Engineer: The target is a PIN domain-containing protein from Bacteroidota: MQKVILDTNVIVSALISKGPPWEILFDIVLEHKVKICISDLVLEEYVEVLSRDKFAKFKDFKANSDFIIAIIADLAIVKQPDVEINILQDKNDNKFLELAETVDADFIITGNTKHFYIDSFRETKIVTPSEYLENYRP

The starting binder is a nanobody: QWQLVESGGGLVQAGGSLRLSCTASGFTVSRTPMGWYRQTAGNEREWVAFILRDGHTIYADSVKGRFTISRDNAKNTVYLQMNSLKPEDTAVYYCAARRRDDPSFSWGQGTPVTVSS

Modelled complex:
């Protein structure tokens, strides 16, 4: 079973409109077709970002956010990295690489591959939601 | 059209029990993630419980061990069994269904629950 890590913006996009992020979250992750992986730091980022006031304008965003955080926390493989990785210029994004190393993730799924500016990290592929759905569906 | 009709709310003393029902039309509950939310005046709706398509259930920490979500596929109905009720459980309870065509819910009209001390 694939191990996947979702960049926070993939979750945000899934809660705003139907599209590839929405399909990955609701038709793949929530349908138990993959194992989503988190760390405490990644989950903390999900909670912080999803609670921002700017998203309150989207229909049912708070209700969806509470549900999605609860389900991810229940379903996920939870591991705490004990390694430090400083490859990315945005220091906040290195936690995803640290998690990927720790869980031997197959994928990091992100809408912003420019921040990652690499298409793989060790054995982990770094892909957009569309690329994941086109090439790597479980 | 997707429609959800809640029933079973009312007034109950602390420590008591209620069973809420949510009957769906326009879709099949067994194929749709379903849940219960609650809302007090001046606050946003608070998640209470969810049941996924495969029957996996999750609960908010505040109700875990006291509330049970279930479904009866033959009646196309989702239930919330609420035991050991507390005054802080007082709210309007809403049934919610995960929509397939956009990232929103279909909501019922709400059923009020009052737990007196």
């Amino acid at each position: 079973m694939q191990k996947v890590i979702l960049d926070t913006n993939v979750i945000v996009s899934a809660l705003i409109s139907k599209g590839p992020p929405w399909e990955i979250l609701f038709d793949i992750v929530l349908e138990h077709k993959v194992k989503i992986c988190i760390s405490d730091l990644v989950l903390e980022e999900y909670v912080e970002v999803l609670s921002r006031d700017k998203f309150a304008k989207f229909k049912d965003f708070k209700a969806n956010s509470d549900f999605i955080i609860a389900i991810i926390a229940d379903l996920a493989i939870v591991k705490q990295p004990d390694v430090e990785i400083n490859i990315l210029q945005d220091k906040n994004d290195n936690k995803f690489l640290e998690l990927a190393e720790t869980v031997d993730a197959d994928f990091i799924i992100t809408g912003n591959t420019k921040h990652f500016y690499i298409d793989s990290f060790r054995e982990t592929k770094i892909v957009t939601p569309s690329e994941y759905l086109e090439n790597y569906r479980p | 059209q997707w429609q959800l009709v809640e029933s079973g709310g009312g007034l109950v003393q602390a420590g008591g029990s209620l069973r809420l029902s949510c009957t769906a039309s326009g879709f099949t509950v067994s194929r749709t993630p379903m849940g219960w939310y609650r809302q007090t005046a001046g606050n946003e709706r608070e998640w209470v419980a969810f049941i996924l398509r495969d029957g996996h259930t999750i609960y908010a920490d505040s109700v875990k061990g006291r509330f049970t979500i279930s479904r009866d596929n033959a009646k196309n109905t989702v239930y919330l069994q609420m035991n050991s009720l507390k005054p802080e459980d007082t709210a309007v309870y809403y049934c919610a269904a995960r929509r397939r065509d956009d990232p929103s819910f279909s909501w019922g009209q709400g059923t009020p629950v009052t737990v007196s001390s």

Where does it sit?

Analyst: It covers a largely helical surface, formed by target residues between A14 and H32 and between K59 and L75. In the binder's CDR2, F50, L52 and I58 cover the target's hydrophobic F67, A70 and I71, while H56 hydrogen-bonds to target D74. CDR3 places P103 against target L15, I16, S17 and W22, and F105 against target D60, A63 and N64.

Numbering is sequential along each chain, with no antibody scheme. All structures and binding effects here are computed predictions, not laboratory measurements.

Engineer: With the starting design as the current lead, what do I58T and R100E do?

Analyst: Predicted affinity is about the same, so neither is kept. In CDR2, threonine holds target I71 but gives up A70 and D74. In CDR3, E100 loses the backbone hydrogen bond to target K18 and finds no steady partner. New packing elsewhere, including binder W47 on target F67, may compensate.

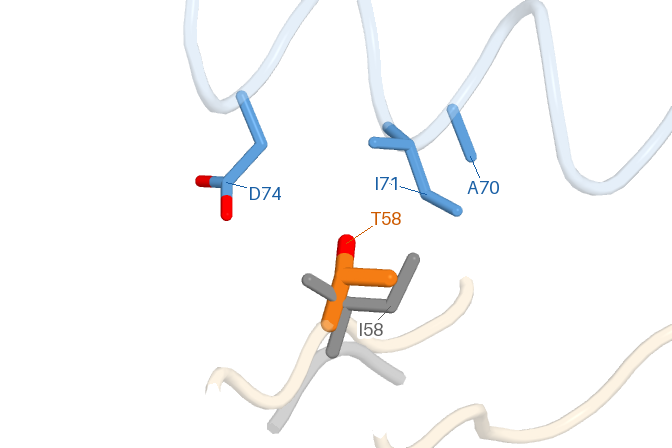
I58T beside target A70, I71 and D74, with the old side chain gray, the new one orange and target residues blue. Dashes in these pictures mark polar contacts in a single prediction; some don't hold up in repeat predictions, and the text doesn't count them.

Engineer: What about R99Y with D101N, both in CDR3?

Analyst: The modelled interaction gets weaker. Binder R99 only grazes target W22, and tyrosine makes no lasting contact. N101 gains a hydrogen bond to target K18, but removing a negative charge near that lysine may cost more. The round cannot separate the two mutations.

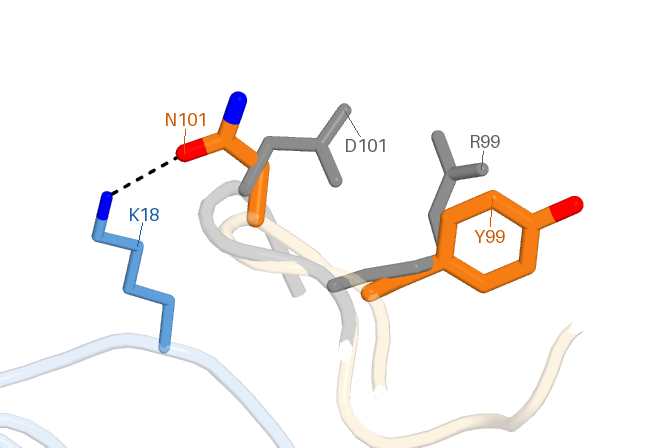
D101N and R99Y with target K18.

Engineer: And P103V on its own?

Analyst: It is level by the score, and the lead stays. Valine keeps proline's packing against target L15, I16 and S17 and the backbone hydrogen bond to N64, though it loses W22. The proline ring appears dispensable here.

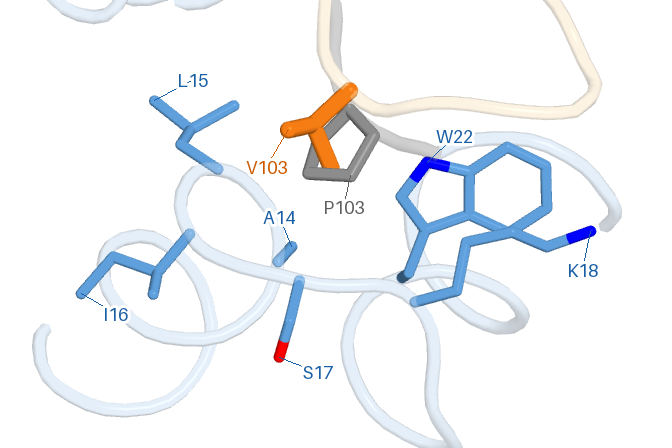
P103V among target A14 through K18 and W22.

Engineer: How does R98N fare in CDR3?

Analyst: There is no clear predicted change, so it is set aside. Asparagine still rests against target F26 but lacks arginine's hydrogen bond to target N64. Either that bond adds little, or a new salt bridge from binder R100 to target D27 helps offset it.

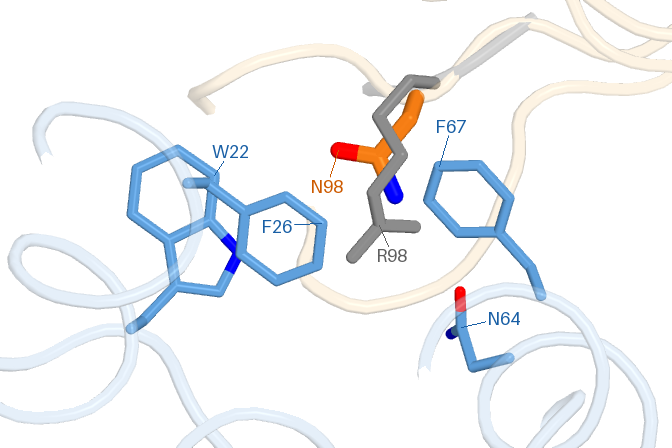
R98N with target W22, F26, N64 and F67.

Engineer: What happens with F105L?

Analyst: Predicted affinity holds steady, and the lead is unchanged. Leucine stops packing against target D60 but retains the backbone hydrogen bond to it, along with contact to A63 and N64. This suggests the position can do without an aromatic ring.

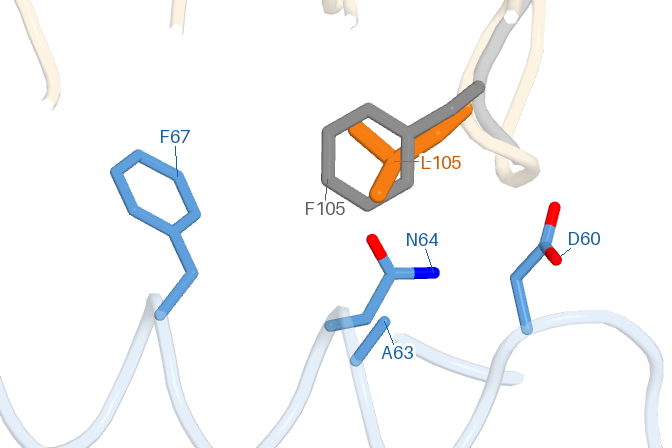
F105L beside target D60, A63, N64 and F67.

Engineer: Suppose L52K and P103R come together.

Analyst: The modelled interaction is about as strong as before, and neither is adopted. K52 trades contact with target F67 for a salt bridge to D74. R103 preserves proline's contacts and adds a hydrogen bond to the backbone of target I16. However, binder D54 loses its bond to target H32, so gains and losses may cancel.

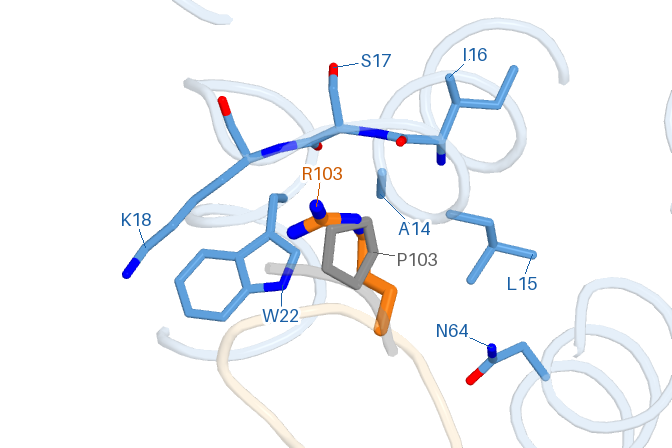
P103R with target A14 through K18, W22 and N64.

Engineer: What does S104K do in CDR3?

Analyst: It brings a predicted loss. Serine and lysine both lie against target K59, so the mutation puts two positive charges close together, and repulsion is a plausible cause. Binder L52 also loses touch with target F67.

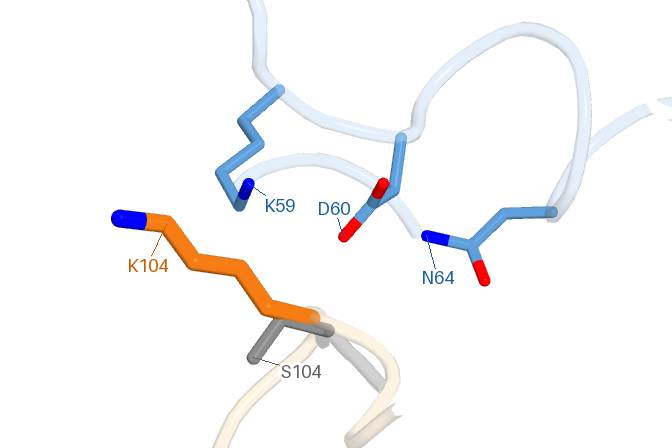
S104K near target K59, D60 and N64.

Engineer: And H56R combined with F105L?

Analyst: Predicted affinity falls. Arginine replaces histidine's hydrogen bond to target D74 with a salt bridge but loses the packing against L75. L105 loses both its packing and its backbone bond with target D60. Since F105L alone is neutral, suspicion falls on H56R or the combination.

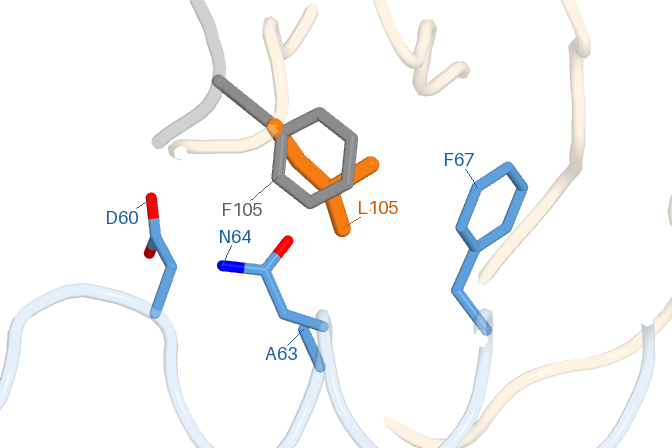
F105L in this pair, with target D60, A63, N64 and F67.

Engineer: How about D101L alone?

Analyst: That variant is inferior by the score. Aspartate only brushes target K18, and leucine brushes K18 and W22, so direct contacts explain little. Both this round and the one with D101N remove a negative charge near that lysine, which suggests a useful longer-range attraction.

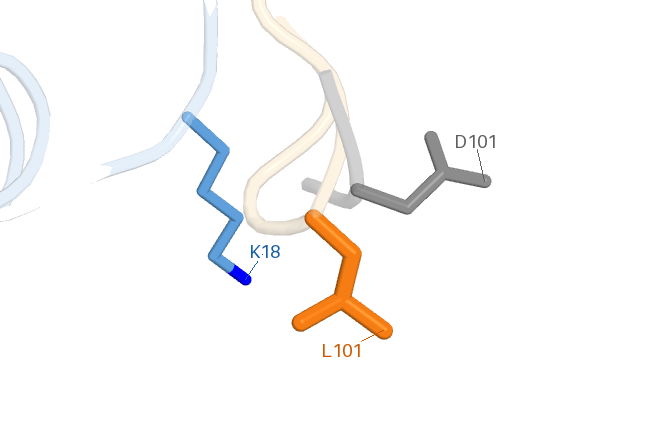
D101L beside target K18.

Engineer: What comes of R100Y, next door?

Analyst: Predicted binding is essentially unchanged, so arginine stays. The backbone hydrogen bond to target K18 disappears, and tyrosine only skims K18 and W22. As in the round with R100E, that bond seems to matter little.

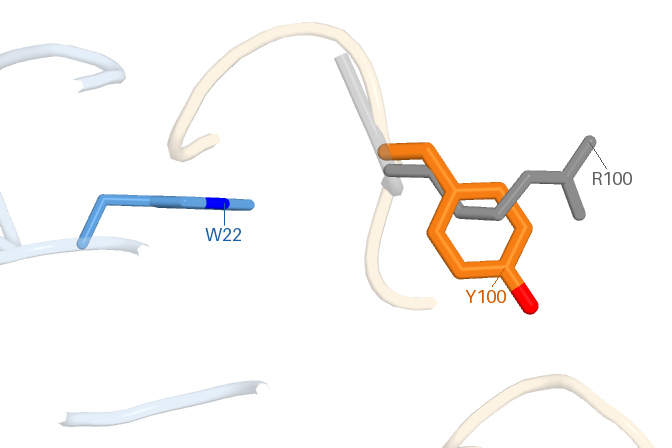
R100Y near target W22.

Engineer: Take I58H with F105Y.

Analyst: The pair weakens the modelled interaction. Y105 keeps phenylalanine's contacts. H58 leaves target A70 and hydrogen-bonds to target D74, while binder H56 loses its own bond to that aspartate. The histidines may compete for one partner, though a cost from tyrosine cannot be excluded.

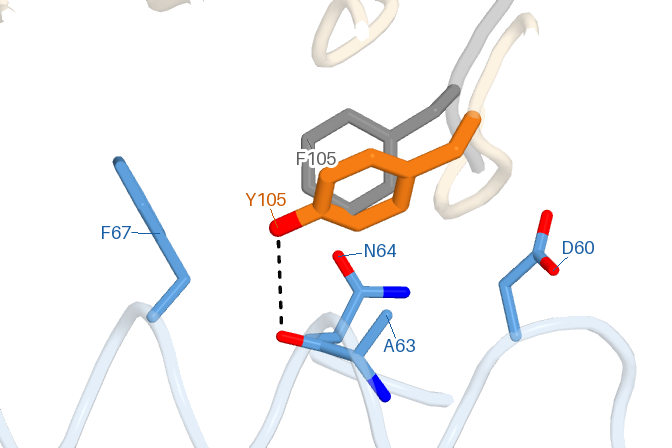
F105Y with target D60, A63, N64 and F67.

Engineer: What about P103Q with F105I?

Analyst: Predicted affinity rises, and this becomes the current lead. Glutamine gives up packing against target I16, keeps L15, S17 and W22, and adds hydrogen bonds to the backbone of target A14 and S17. I105 preserves phenylalanine's contacts, while binder P33 and R98 now reach target F67. An amide is well suited to pairing with exposed backbone groups, which may explain the gain, but neither mutation is tested alone.

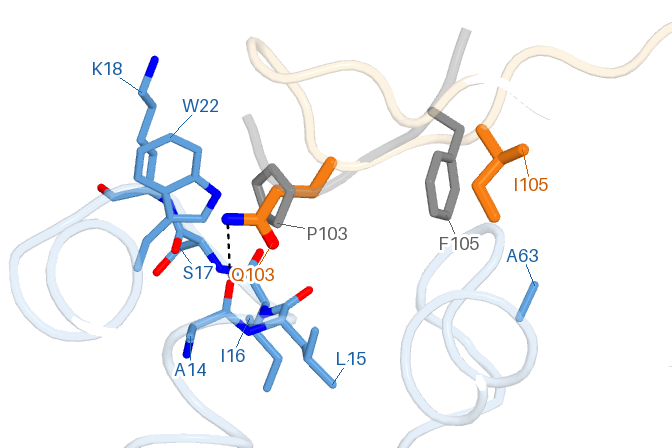
P103Q and F105I with target A14 through K18, W22 and A63.

Engineer: From that lead, what do Q103N and I105M do?

Analyst: They tie with it by the score, so Q103 and I105 carry forward. The shorter asparagine still bonds to the backbone of target A14, swaps S17 for L15 as a backbone partner, and hydrogen-bonds to W22. Methionine keeps target D60 and N64 but loses A63. Either amide seems able to serve at 103.

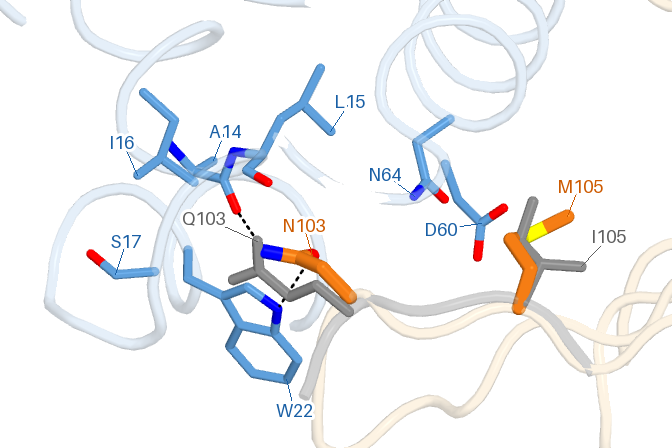
Q103N and I105M with target A14 through S17, W22, D60 and N64.

Engineer: Back in CDR2, how do F50L and D54Y fare?

Analyst: The predicted loss is large. L50 keeps target F67 but no longer reaches A70, and Y54 replaces a hydrogen bond to target H32 with packing. Binder W47, L52 and I58 also lose target A70, F67 and I71, respectively. The whole hydrophobic patch appears to loosen, although either mutation could be responsible.

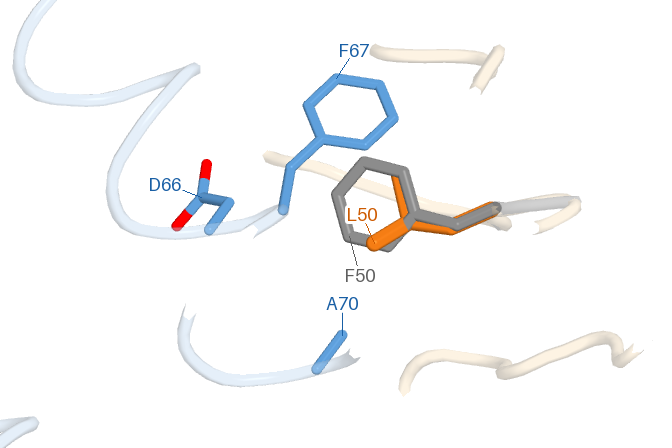
F50L with target D66, F67 and A70, the old binder laid onto the new pose.

Engineer: And H56R paired with I105P?

Analyst: The modelled interaction gets much weaker. No reliable bound arrangement emerges, so there are no new contacts to interpret. In the lead, H56 engages target D74 and L75, and the backbone of I105 bonds to target D60. Proline lacks a backbone NH and restricts the loop, so it could disrupt that bond, but arginine may share the blame.

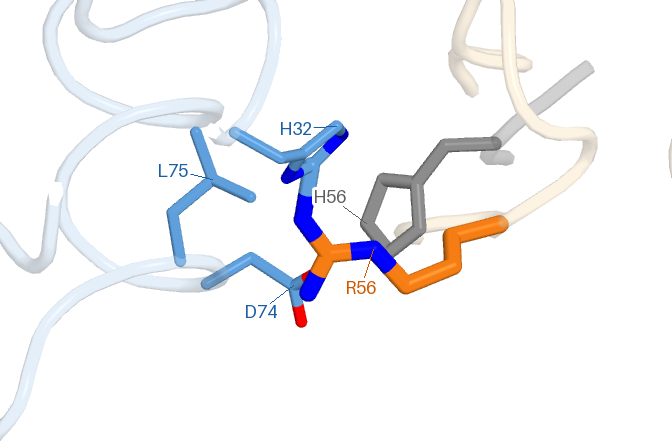
H56R with target H32, D74 and L75.

Engineer: What is the result of I58V with S104T?

Analyst: It is a predicted gain, and both mutations join the current lead. Valine touches target A70 as well as I71 and D74, which isoleucine already reaches. Threonine only grazes target K59 and D60, whereas serine packs against K59. Binder F50 also picks up target D66. The smaller valine may seat better against the helix, but the credit cannot be divided.

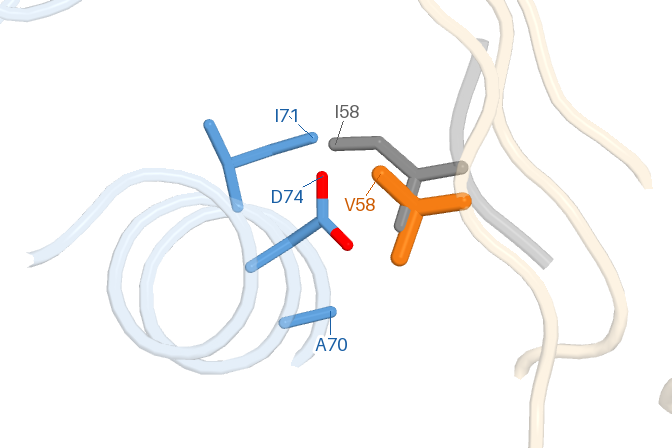
I58V against target A70, I71 and D74.

Engineer: How about V58Y with R100V?

Analyst: Predicted affinity falls sharply. Tyrosine keeps only target D74, losing A70 and I71, and neighboring binder H56 loses target D74 and L75. V100 gives up arginine's salt bridge to target D27 and scarcely reaches W22. Other replacements at 100 were tolerated in the starting design, so crowding at 58 seems the likelier cause, though the lost bridge may count too.

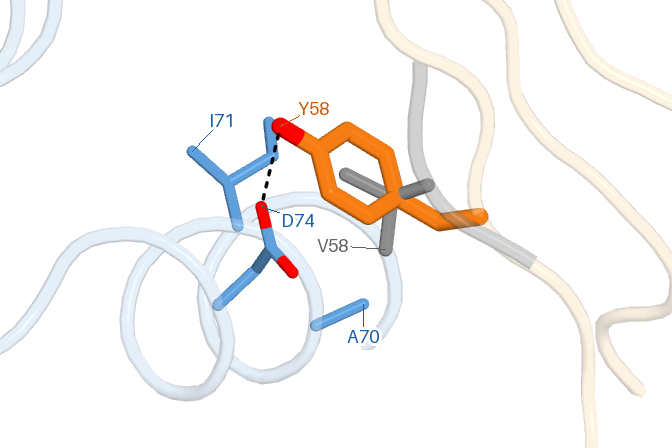
V58Y beside target A70, I71 and D74.

Engineer: What does R98F do?

Analyst: It is far superior by the score and becomes the current lead. Arginine touches target F26, N64 and F67 and hydrogen-bonds to N64, whereas phenylalanine packs only against F67. Around it, binder P33 gains target F26, F50 gains target I71, and H56 gains target H32. The mutation stands alone, so it earns the credit. An uncharged ring probably suits this aromatic patch better than a charge that is costly to bury. That fits R98N, which removes the charge without supplying a hydrophobic surface and gains nothing.

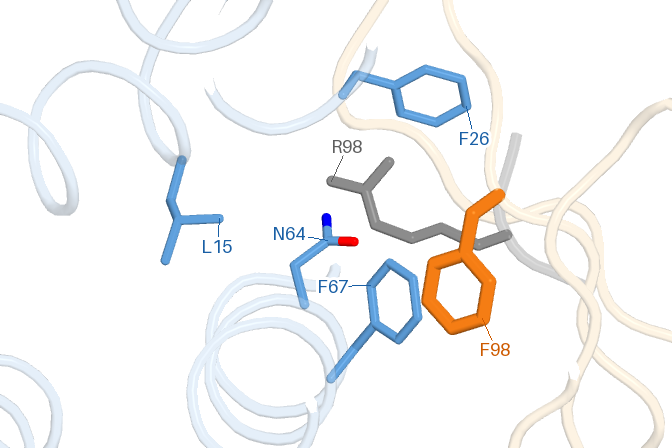
R98F among target L15, F26, N64 and F67.

Engineer: Which design is best overall?

Analyst: The one carrying I58V, R98F, P103Q, S104T and F105I: QWQLVESGGGLVQAGGSLRLSCTASGFTVSRTPMGWYRQTAGNEREWVAFILRDGHTVYADSVKGRFTISRDNAKNTVYLQMNSLKPEDTAVYYCAAFRRDDQTISWGQGTPVTVSS

Its predicted binding is far stronger than that of the starting design, and its interface is modelled with confidence.

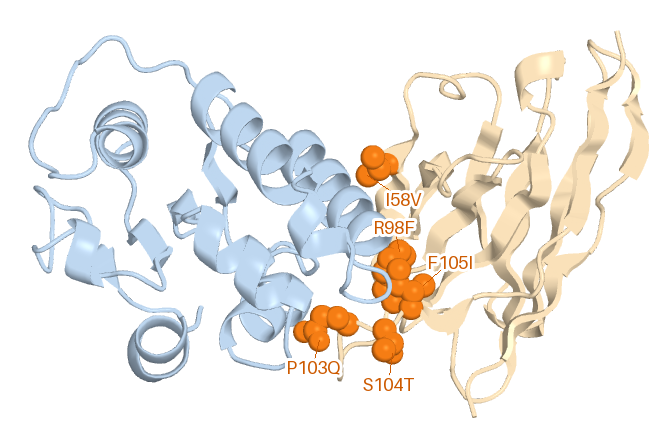
The final complex, with the target pale blue, the binder pale orange and side chains that differ from the start as orange spheres.

Engineer: So what does this target want from a binder?

Analyst: The predictions favor hydrophobic cover over target F26, F67, A70 and I71. Phenylalanine at binder position 98 has the clearest support. It works alongside P33, W47, F50 and L52, with a small branched residue such as valine at 58.

Beside that patch, they favor an amide at binder 103 that bonds to the target backbone around A14, a small neutral residue at 104, and a hydrophobic one at 105 whose backbone can bond to target D60. At the rim, the best design keeps binder D54 on target H32, binder H56 on target D74 and L75, and the aspartate at binder 101. Its framework residues Y37 and W107 hydrogen-bond to target A63 and D60, respectively.

The predictions argue against lysine at binder 104, next to target K59, and against removing the charge at 101. With less certainty, because these mutations come in pairs, they also disfavor rings at 58, arginine at 56, proline at 105, and shrinking F50 while replacing D54. An added hydrogen bond or salt bridge does not ensure a predicted gain, especially when hydrophobic packing is lost along the way.